The nanobody covers a mostly helical patch on a type VI secretion protein from Acinetobacter sp. C16S1. A phenylalanine and a glutamine sit side by side there, close to a pair of glycines, with lysines and a short loop nearby.

Target sequence: MICILSFIFLTTACHAKSYNLTQEQMQIKNFGFSYCLTKFNSKPLSDEASKAMGGYFQKGNHDENAYKNIKEFINNYVVNDNNVYKDTNDKSILMTCLDLYNLKEYNDIVKKQDKFIFR

Starting nanobody: QVQLVESGGGLVQAGGSLRLSCAASGSTSGINSMGWYRQAPGKERELVAAIYTRSGDTYYADSVKGRFTISRDNAKNTVYLQMNSLKPEDTAVYYCAAVDLDRVKRYWGQGTQVTVSS

Modelled complex:
């Protein structure tokens, strides 16, 4: 069916647009991932994450409200995730932050920050 | 509150050099990094170079690597951008910026014009 080829092409284009973030969105998404990683208990790892966080903030063109919103989302996510695993002393910070990075809700809030982009 | 004052811009022939300075004053103890952006007419502002105040680590845009050098004098709260081998495409307003990550704040200078004639 032409629609299946067009559907596969349209679905790929829709998924590409839905899953492909703009460069601006990727910068603040990676800022948030780096902020999440600052929660490592290991100082060398948390220091490296802080450098990455600063780098993505420096490269980005959002105003400060966007970054505050992203940090707030991540703080709430980490609190809720810790409540699930608190009794087992077991989920790595890296795994927590990768789960965040792949979360549909995280991509959604990243896109919502477009209203804070300088041009 | 942080205030940034740029200086050192001007007109220079291609192949020449300029040194930009940015003096920071005010509540500077929270600043994590300082850097330079540039904006040509009709273009988006782009990060050119940055320096992290604690580590001294630097970043350069690919278009300026090997030609530009960022440095900082911590005692004077001043960053410098040494611009060598200037090209006409380097023509822009250059803005100093300072970043406070804890407050998620970016402070801007007023900008200094750099014009490179062919």
């Amino acid at each position: 069916m032409i629609c299946i080829l067009s559907f596969i092409f349209l679905t790929t284009a829709c998924h590409a647009k839905s899953y492909n973030l703009t460069q601006e969105q990727m910068q603040i998404k990676n800022f948030g991932f780096s902020y999440c990683l600052t929660k490592f208990n290991s100082k060398p790892l948390s220091d490296e994450a802080s450098k990455a966080m600063g780098g993505y903030f420096q490269k980005g063109n959002h105003d400060e409200n966007a970054y505050k919103n992203i940090k707030e989302f991540i703080n709430n996510y980490v609190v809720n995730d810790n409540n699930v695993y608190k009794d087992t002393n077991d989920k790595s910070i890296l795994m927590t932050c990768l789960d965040l990075y792949n979360l549909k809700e995280y991509n959604d809030i990243v896109k919502k920050q477009d209203k804070f982009i300088f041009r | 509150q942080v205030q940034l004052v740029e200086s050192g811009g001007g007109l220079v022939q291609a192949g020449g050099s300029l040194r930009l300075s940015c003096a920071a004053s005010g509540s500077t103890s929270g600043i994590n990094s300082m850097g330079w952006y540039r904006q040509a007419p009709g273009k988006e502002r782009e990060l050119v170079a940055a320096i992290y105040t604690r580590s001294g680590d630097t970043y350069y845009a690919d278009s300026v690597k090997g030609r530009f050098t960022i440095s900082r004098d911590n005692a004077k709260n001043t960053v410098y951008l040494q611009m060598n081998s200037l090209k006409p495409e380097d023509t822009a307003v250059y803005y100093c910026a300072a970043v406070d990550l804890d407050r998620v704040k970016r402070y801007w200078g007023q900008g200094t014009q750099v014009t490179v004639s062919s």

All structures and binding outcomes here are computed predictions, and none comes from an experiment. Numbering is sequential along each chain, with no antibody scheme applied.

At the outset, the binder's Ser33, Tyr37, Leu47 and Ala50 surround the target's Gln58, while CDR3 lays Val99, Leu101, Val104 and Arg106 against the target's Phe57. Every substitution is in the binder, and each mutant is compared with the template, the best design so far.

With aspartate 57 to glycine in CDR2, the predicted grip on the target is looser than before. Asp57 forms a salt bridge with the target's Lys51, and the mutant cannot be placed reliably. Glycine presumably leaves that lysine without a polar partner, and the template keeps its aspartate.

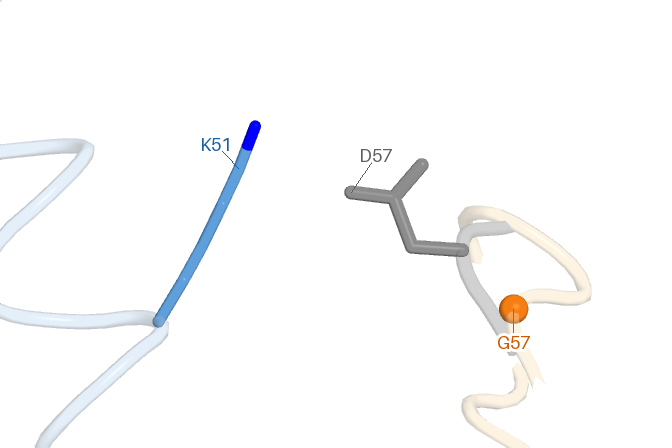
Aspartate 57 to glycine beside the target's Lys51, with the old side chain in gray, the new residue in orange and the target's residues in blue. Here and below, any dashes link polar atoms that lie close in one sampled model; some don't hold up in repeat predictions, and the text doesn't count them.

For alanine 50 to serine, also in CDR2, the prediction is far better binding, and this mutant becomes the template. Alanine only rests against the target's Gln58, whereas serine hydrogen-bonds to it, probably satisfying the amide with very little added bulk. The backbone of the binder's Arg45 also gains a hydrogen bond to the target's Asn61.

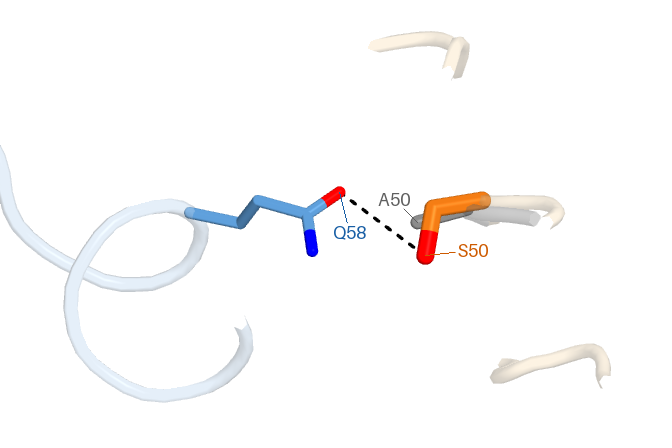
Alanine 50 to serine beside the target's Gln58.

Serine 50 to alanine with arginine 103 to phenylalanine gives a large decrease in predicted binding. The hydroxyl that bonds to the target's Gln58 is gone, and no dependable binding mode emerges. Arg103 in CDR3 only grazes the target's Lys68, so the reversion is the likelier cause, though the phenylalanine may contribute.

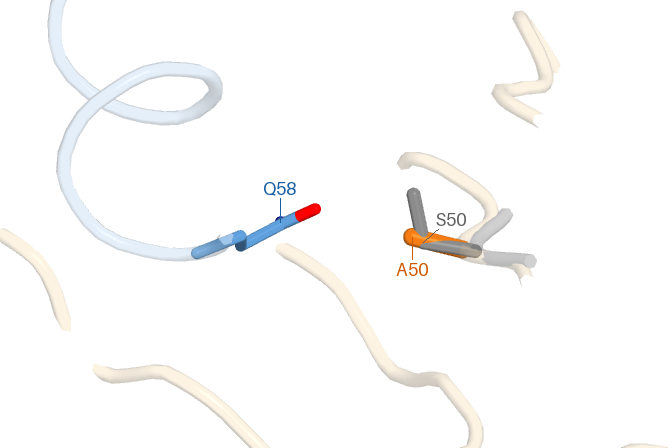
Serine 50 to alanine beside the target's Gln58.

Valine 104 to glycine in CDR3 makes for a worse predicted binder. Valine lies against the target's Phe31, Phe57, Tyr67 and Lys68, a surface that glycine hardly reaches. The binder's Arg106 also loses its hydrogen bond to the backbone of the target's Gln58, and either loss could matter in this template.

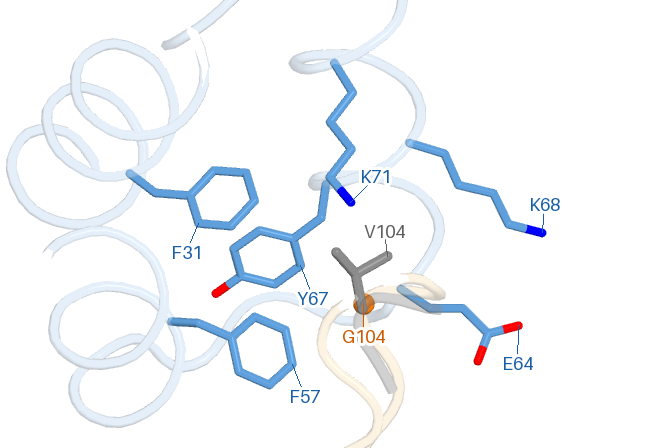
Valine 104 to glycine among the target's Phe31, Phe57, Tyr67 and Lys68.

Next to the template, the serine 50 to valine mutant is predicted to bind far worse. Its placement on the target is uncertain. Valine cannot make serine's hydrogen bond to the target's Gln58, and its branched side chain may crowd the glutamine.

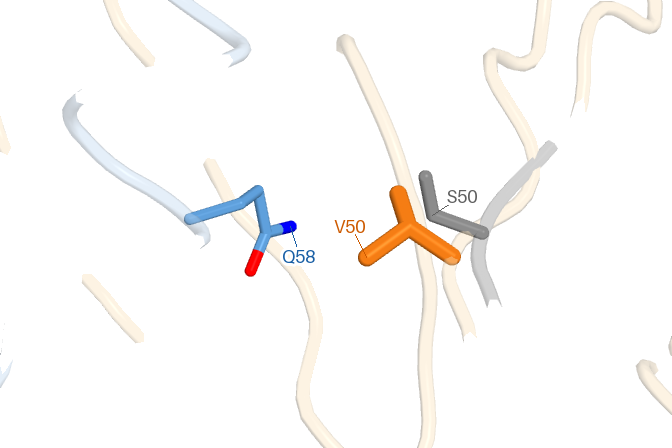
Serine 50 to valine beside the target's Gln58.

With serine 33 to alanine in CDR1 and arginine 106 to phenylalanine in CDR3, modelled recognition of the target is far poorer. Alanine gives up the hydrogen bond to the target's Gln58. Phenylalanine lies against the target's Phe57, Glu64 and Tyr67, but its ring cannot replace arginine's hydrogen bonds to the target backbone at Phe57, Gln58, Gly60 and His62. The nanobody shifts, and its Tyr37, Arg45 and Tyr52 lose hydrogen bonds too. The cost cannot be divided between the substitutions.

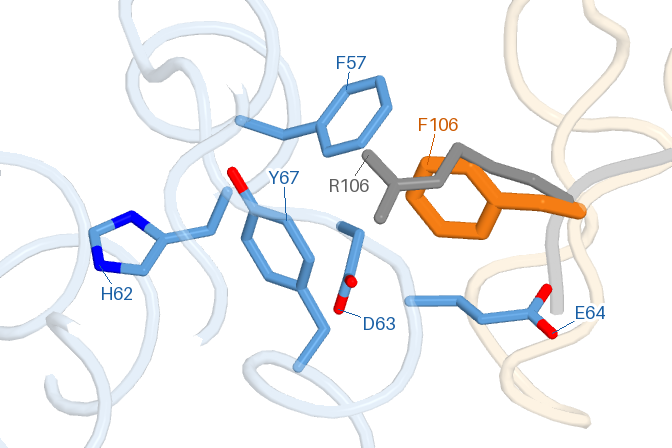
Arginine 106 to phenylalanine near the target's Phe57, His62, Glu64 and Tyr67, with the old binder laid onto the new pose.

After aspartate 102 to glutamine in CDR3, the computed grip is about as tight as before. Either residue only brushes the target's Lys71, so there seems little to gain or lose. The template stands.

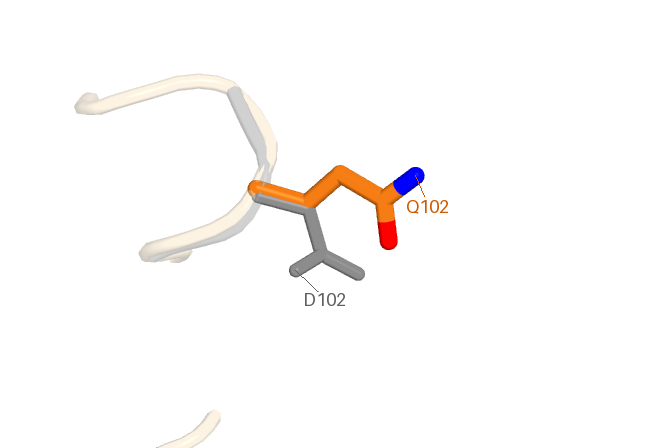
Aspartate 102 to glutamine, with no target residue near enough to draw.

For serine 50 to glycine with arginine 103 to serine, the prediction is worse binding. Position 103 stays at the fringe, near the target's Lys68. Glycine loses hold of the target's Gln58, and the binder's Ser33 and Tyr37 drop their hydrogen bonds to that residue too. This points to position 50 without proving it responsible.

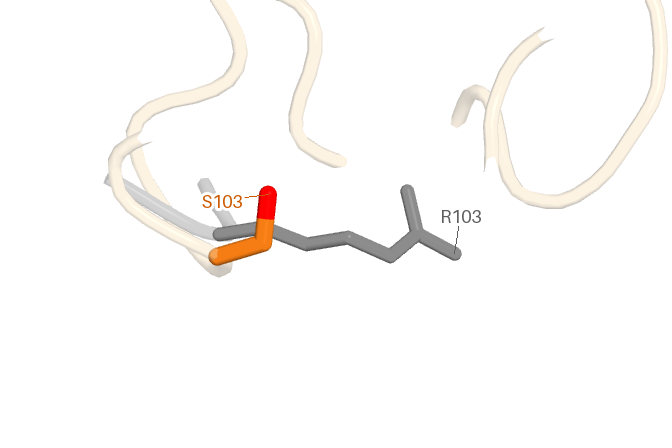
Arginine 103 to serine, with no target residue near enough to draw.

Leucine 101 to threonine in CDR3 brings an increase in predicted binding and joins Ser50 in the template. Leucine covers the target's Met53, Gly54 and Phe57, while threonine sits against Gly54 and Gln58. A shorter side chain may suit this stretch of helix, but the binder's Ser50 and Tyr52 lose hydrogen bonds, so the contacts do not readily explain the gain.

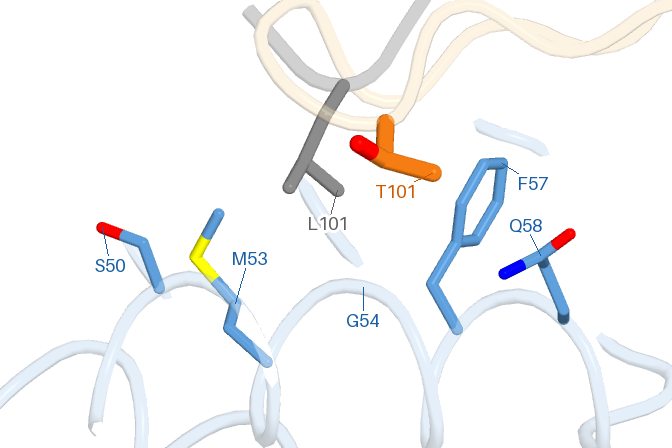
Leucine 101 to threonine against the target's Met53, Gly54, Phe57 and Gln58.

Serine 33 to isoleucine with tyrosine 52 to isoleucine makes for a far worse predicted binder. In this template both original residues hydrogen-bond to the target's Gln58. Ile33 still touches it, and the binder's Ser50 regains its bond, but Ile52 in CDR2 finds no lasting contact. The binder's Val99 and Thr101 also come off that glutamine, suggesting that it is less well enclosed.

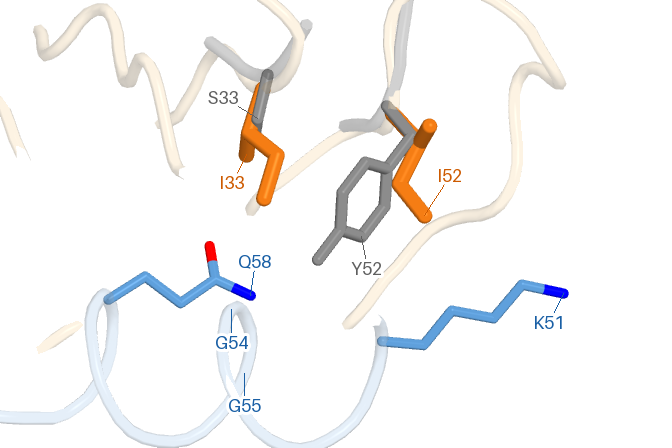
Tyrosine 52 to isoleucine and serine 33 to isoleucine near the target's Lys51, Gly54, Gly55 and Gln58.

Compared with the template, the mutant carrying tyrosine 52 to glutamate and valine 104 to phenylalanine is expected to bind far worse. Glutamate loses tyrosine's hydrogen bond to the target's Gln58 and has no steady partner. Phenylalanine keeps valine's contacts with the target's Phe31, Phe57 and Tyr67 and adds Met53. Losing the tyrosine is a plausible cause, though the larger ring at 104 could also fit poorly.

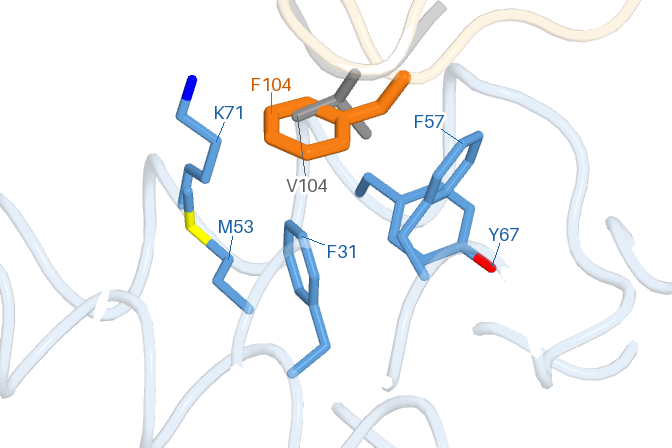
Valine 104 to phenylalanine among the target's Phe31, Met53, Phe57 and Tyr67.

With serine 33 to isoleucine and valine 99 to leucine, predicted recognition is better, and both enter the template. Position 33 trades its hydrogen bond to the target's Gln58 for contact with Gly54, where the lack of a side chain leaves room. Leu99, like valine, lies on the target's Phe57 and Gln58. The binder's Ser50 bonds to Gln58 again and its Tyr52 engages the target's Lys51, while some framework contacts lapse. Ile33 is evidently acceptable here, which casts more suspicion on the earlier loss of Tyr52.

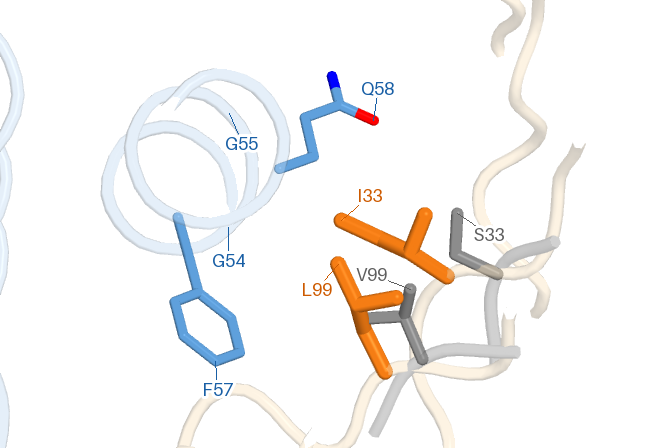
Valine 99 to leucine and serine 33 to isoleucine by the target's Gly54, Gly55, Phe57 and Gln58.

With asparagine 32 to aspartate and valine 104 to glycine, the modelled grip is tighter than before, and both are carried forward. Asn32 in CDR1 has no steady contact, and aspartate just reaches the target's Gly54. Glycine again surrenders valine's hydrophobic packing, while the binder's Arg106 gains contact with the target's Phe118. Since glycine alone is unfavorable in an earlier template, the difference may lie in Asp32 or the changed surroundings. The contacts do not settle which.

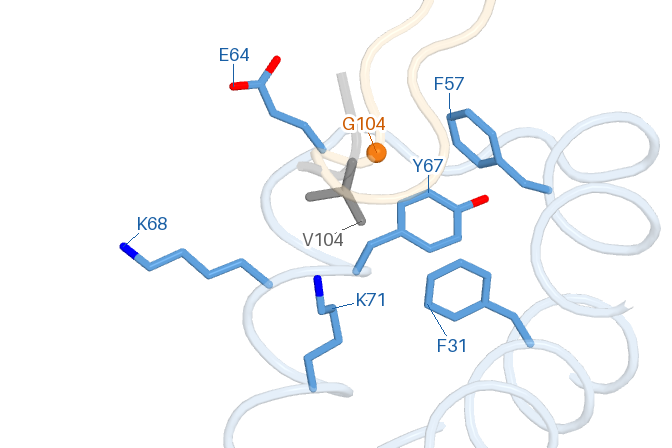
Valine 104 to glycine near the target's Phe31, Phe57, Glu64 and Tyr67.

For tyrosine 52 to arginine with threonine 101 to arginine, the prediction is far worse binding. In the template, Tyr52 hydrogen-bonds to the target backbone at Lys51 and Gly55, and Thr101 fits against the target's Met53, Gly54 and Phe57. The mutant has no trustworthy placement, but long, positive side chains plausibly suit neither the close fit nor the nearby lysines.

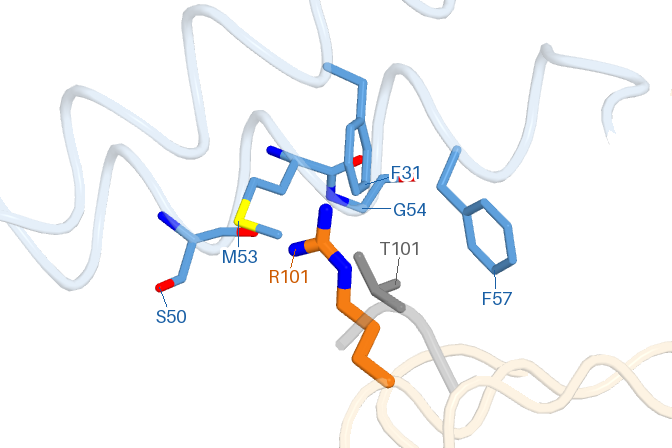
Threonine 101 to arginine near the target's Phe31, Met53, Gly54 and Phe57, with the mutant laid onto the template's pose.

Threonine 101 to leucine with glycine 104 to isoleucine produces a large drop in computed binding. Leucine touches the same target residues as threonine, and isoleucine spreads over the target's Phe31, Phe57, Tyr67 and their charged neighbors. The binder's Arg106, however, leaves the target's Phe118. The added bulk may change how CDR3 seats, so that more contact need not mean a better fit.

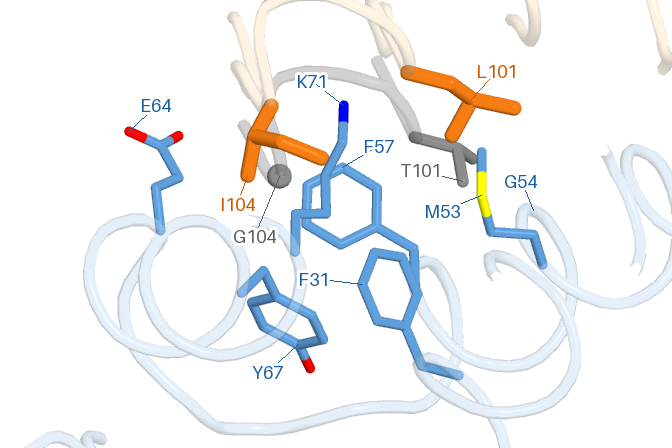
Glycine 104 to isoleucine and threonine 101 to leucine against the target's Phe31, Met53, Phe57 and Tyr67.

Aspartate 57 to glutamine with aspartate 102 to tryptophan makes for an essentially unchanged predicted binder, and neither is kept. Glutamine replaces the salt bridge to the target's Lys51 with a hydrogen bond, so a neutral polar partner may suffice. Tryptophan retains the main-chain bond to the target's Lys71 and reaches its Tyr35 and Met53, which could also mask a loss at 57.

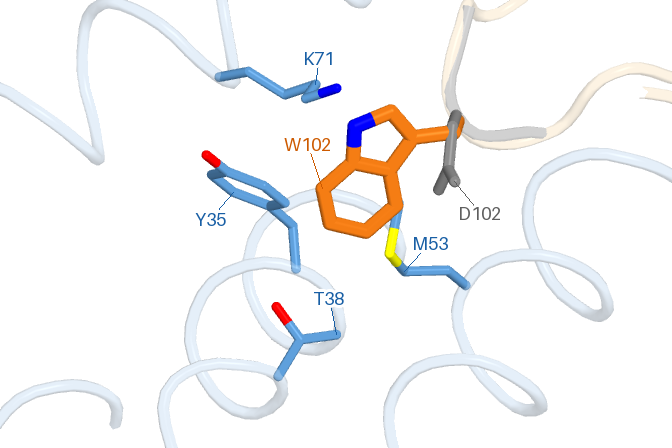
Aspartate 102 to tryptophan near the target's Tyr35, Thr38, Met53 and Lys71.

Next to the template, the mutant with aspartate 102 to glutamate and arginine 103 to histidine is predicted to bind about equally well. Glutamate adds a salt bridge to the target's Lys71, perhaps too exposed to count for much. Histidine, like arginine, only skims the target's Glu64. The template stands.

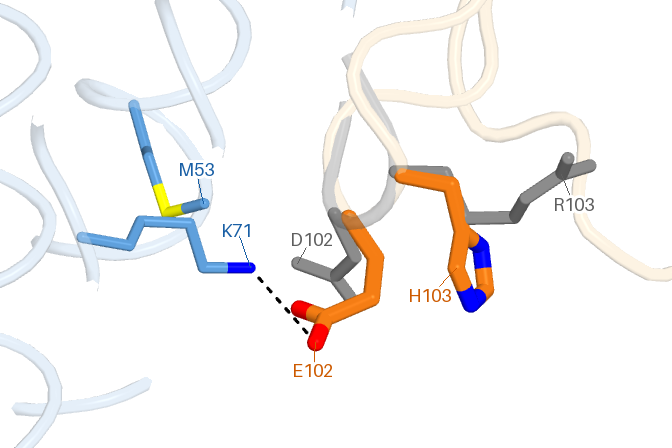
Aspartate 102 to glutamate and arginine 103 to histidine, with the target's Met53 and Lys71.

The best design overall carries Asp32, Ile33, Ser50, Leu99, Thr101 and Gly104. It is predicted to bind far better than the starting nanobody, and its interface is modelled with confidence.

Final sequence: QVQLVESGGGLVQAGGSLRLSCAASGSTSGIDIMGWYRQAPGKERELVASIYTRSGDTYYADSVKGRFTISRDNAKNTVYLQMNSLKPEDTAVYYCAALDTDRGKRYWGQGTQVTVSS

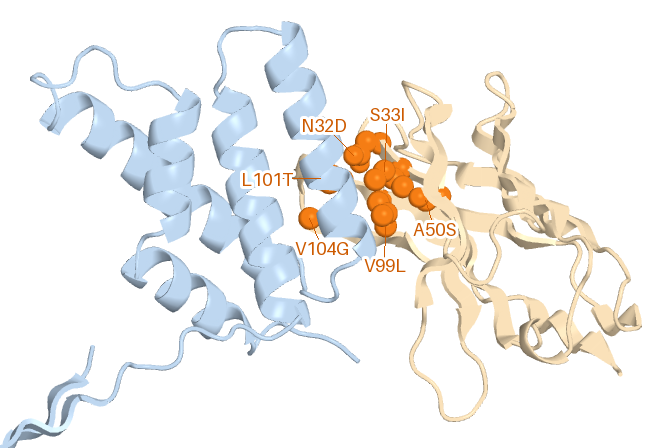
The whole final complex, with the target in pale blue, the binder in pale orange and the side chains that differ from the start as orange spheres.

The predictions favor a binder that surrounds the target's Gln58 and covers its Phe57. That means a small hydroxyl side chain at binder position 50, supported by framework Tyr37 and Leu47, with the aliphatic pair Ile33 and Leu99 nearby. They favor keeping Tyr52 and Arg106, which hydrogen-bond to the target backbone, although neither is ever substituted alone. Position 57 appears to need an acidic or polar partner for the target's Lys51, and 101 does best with compact threonine.

Glycine at 104 is favored only in the later template, alongside Asp32, while the substitutions tried at 102 and 103 bring no evident gain. The predictions argue against alanine, glycine or valine at 50, glycine at 57, and combinations that remove Tyr52 or Arg106 or add bulk at 101 and 104.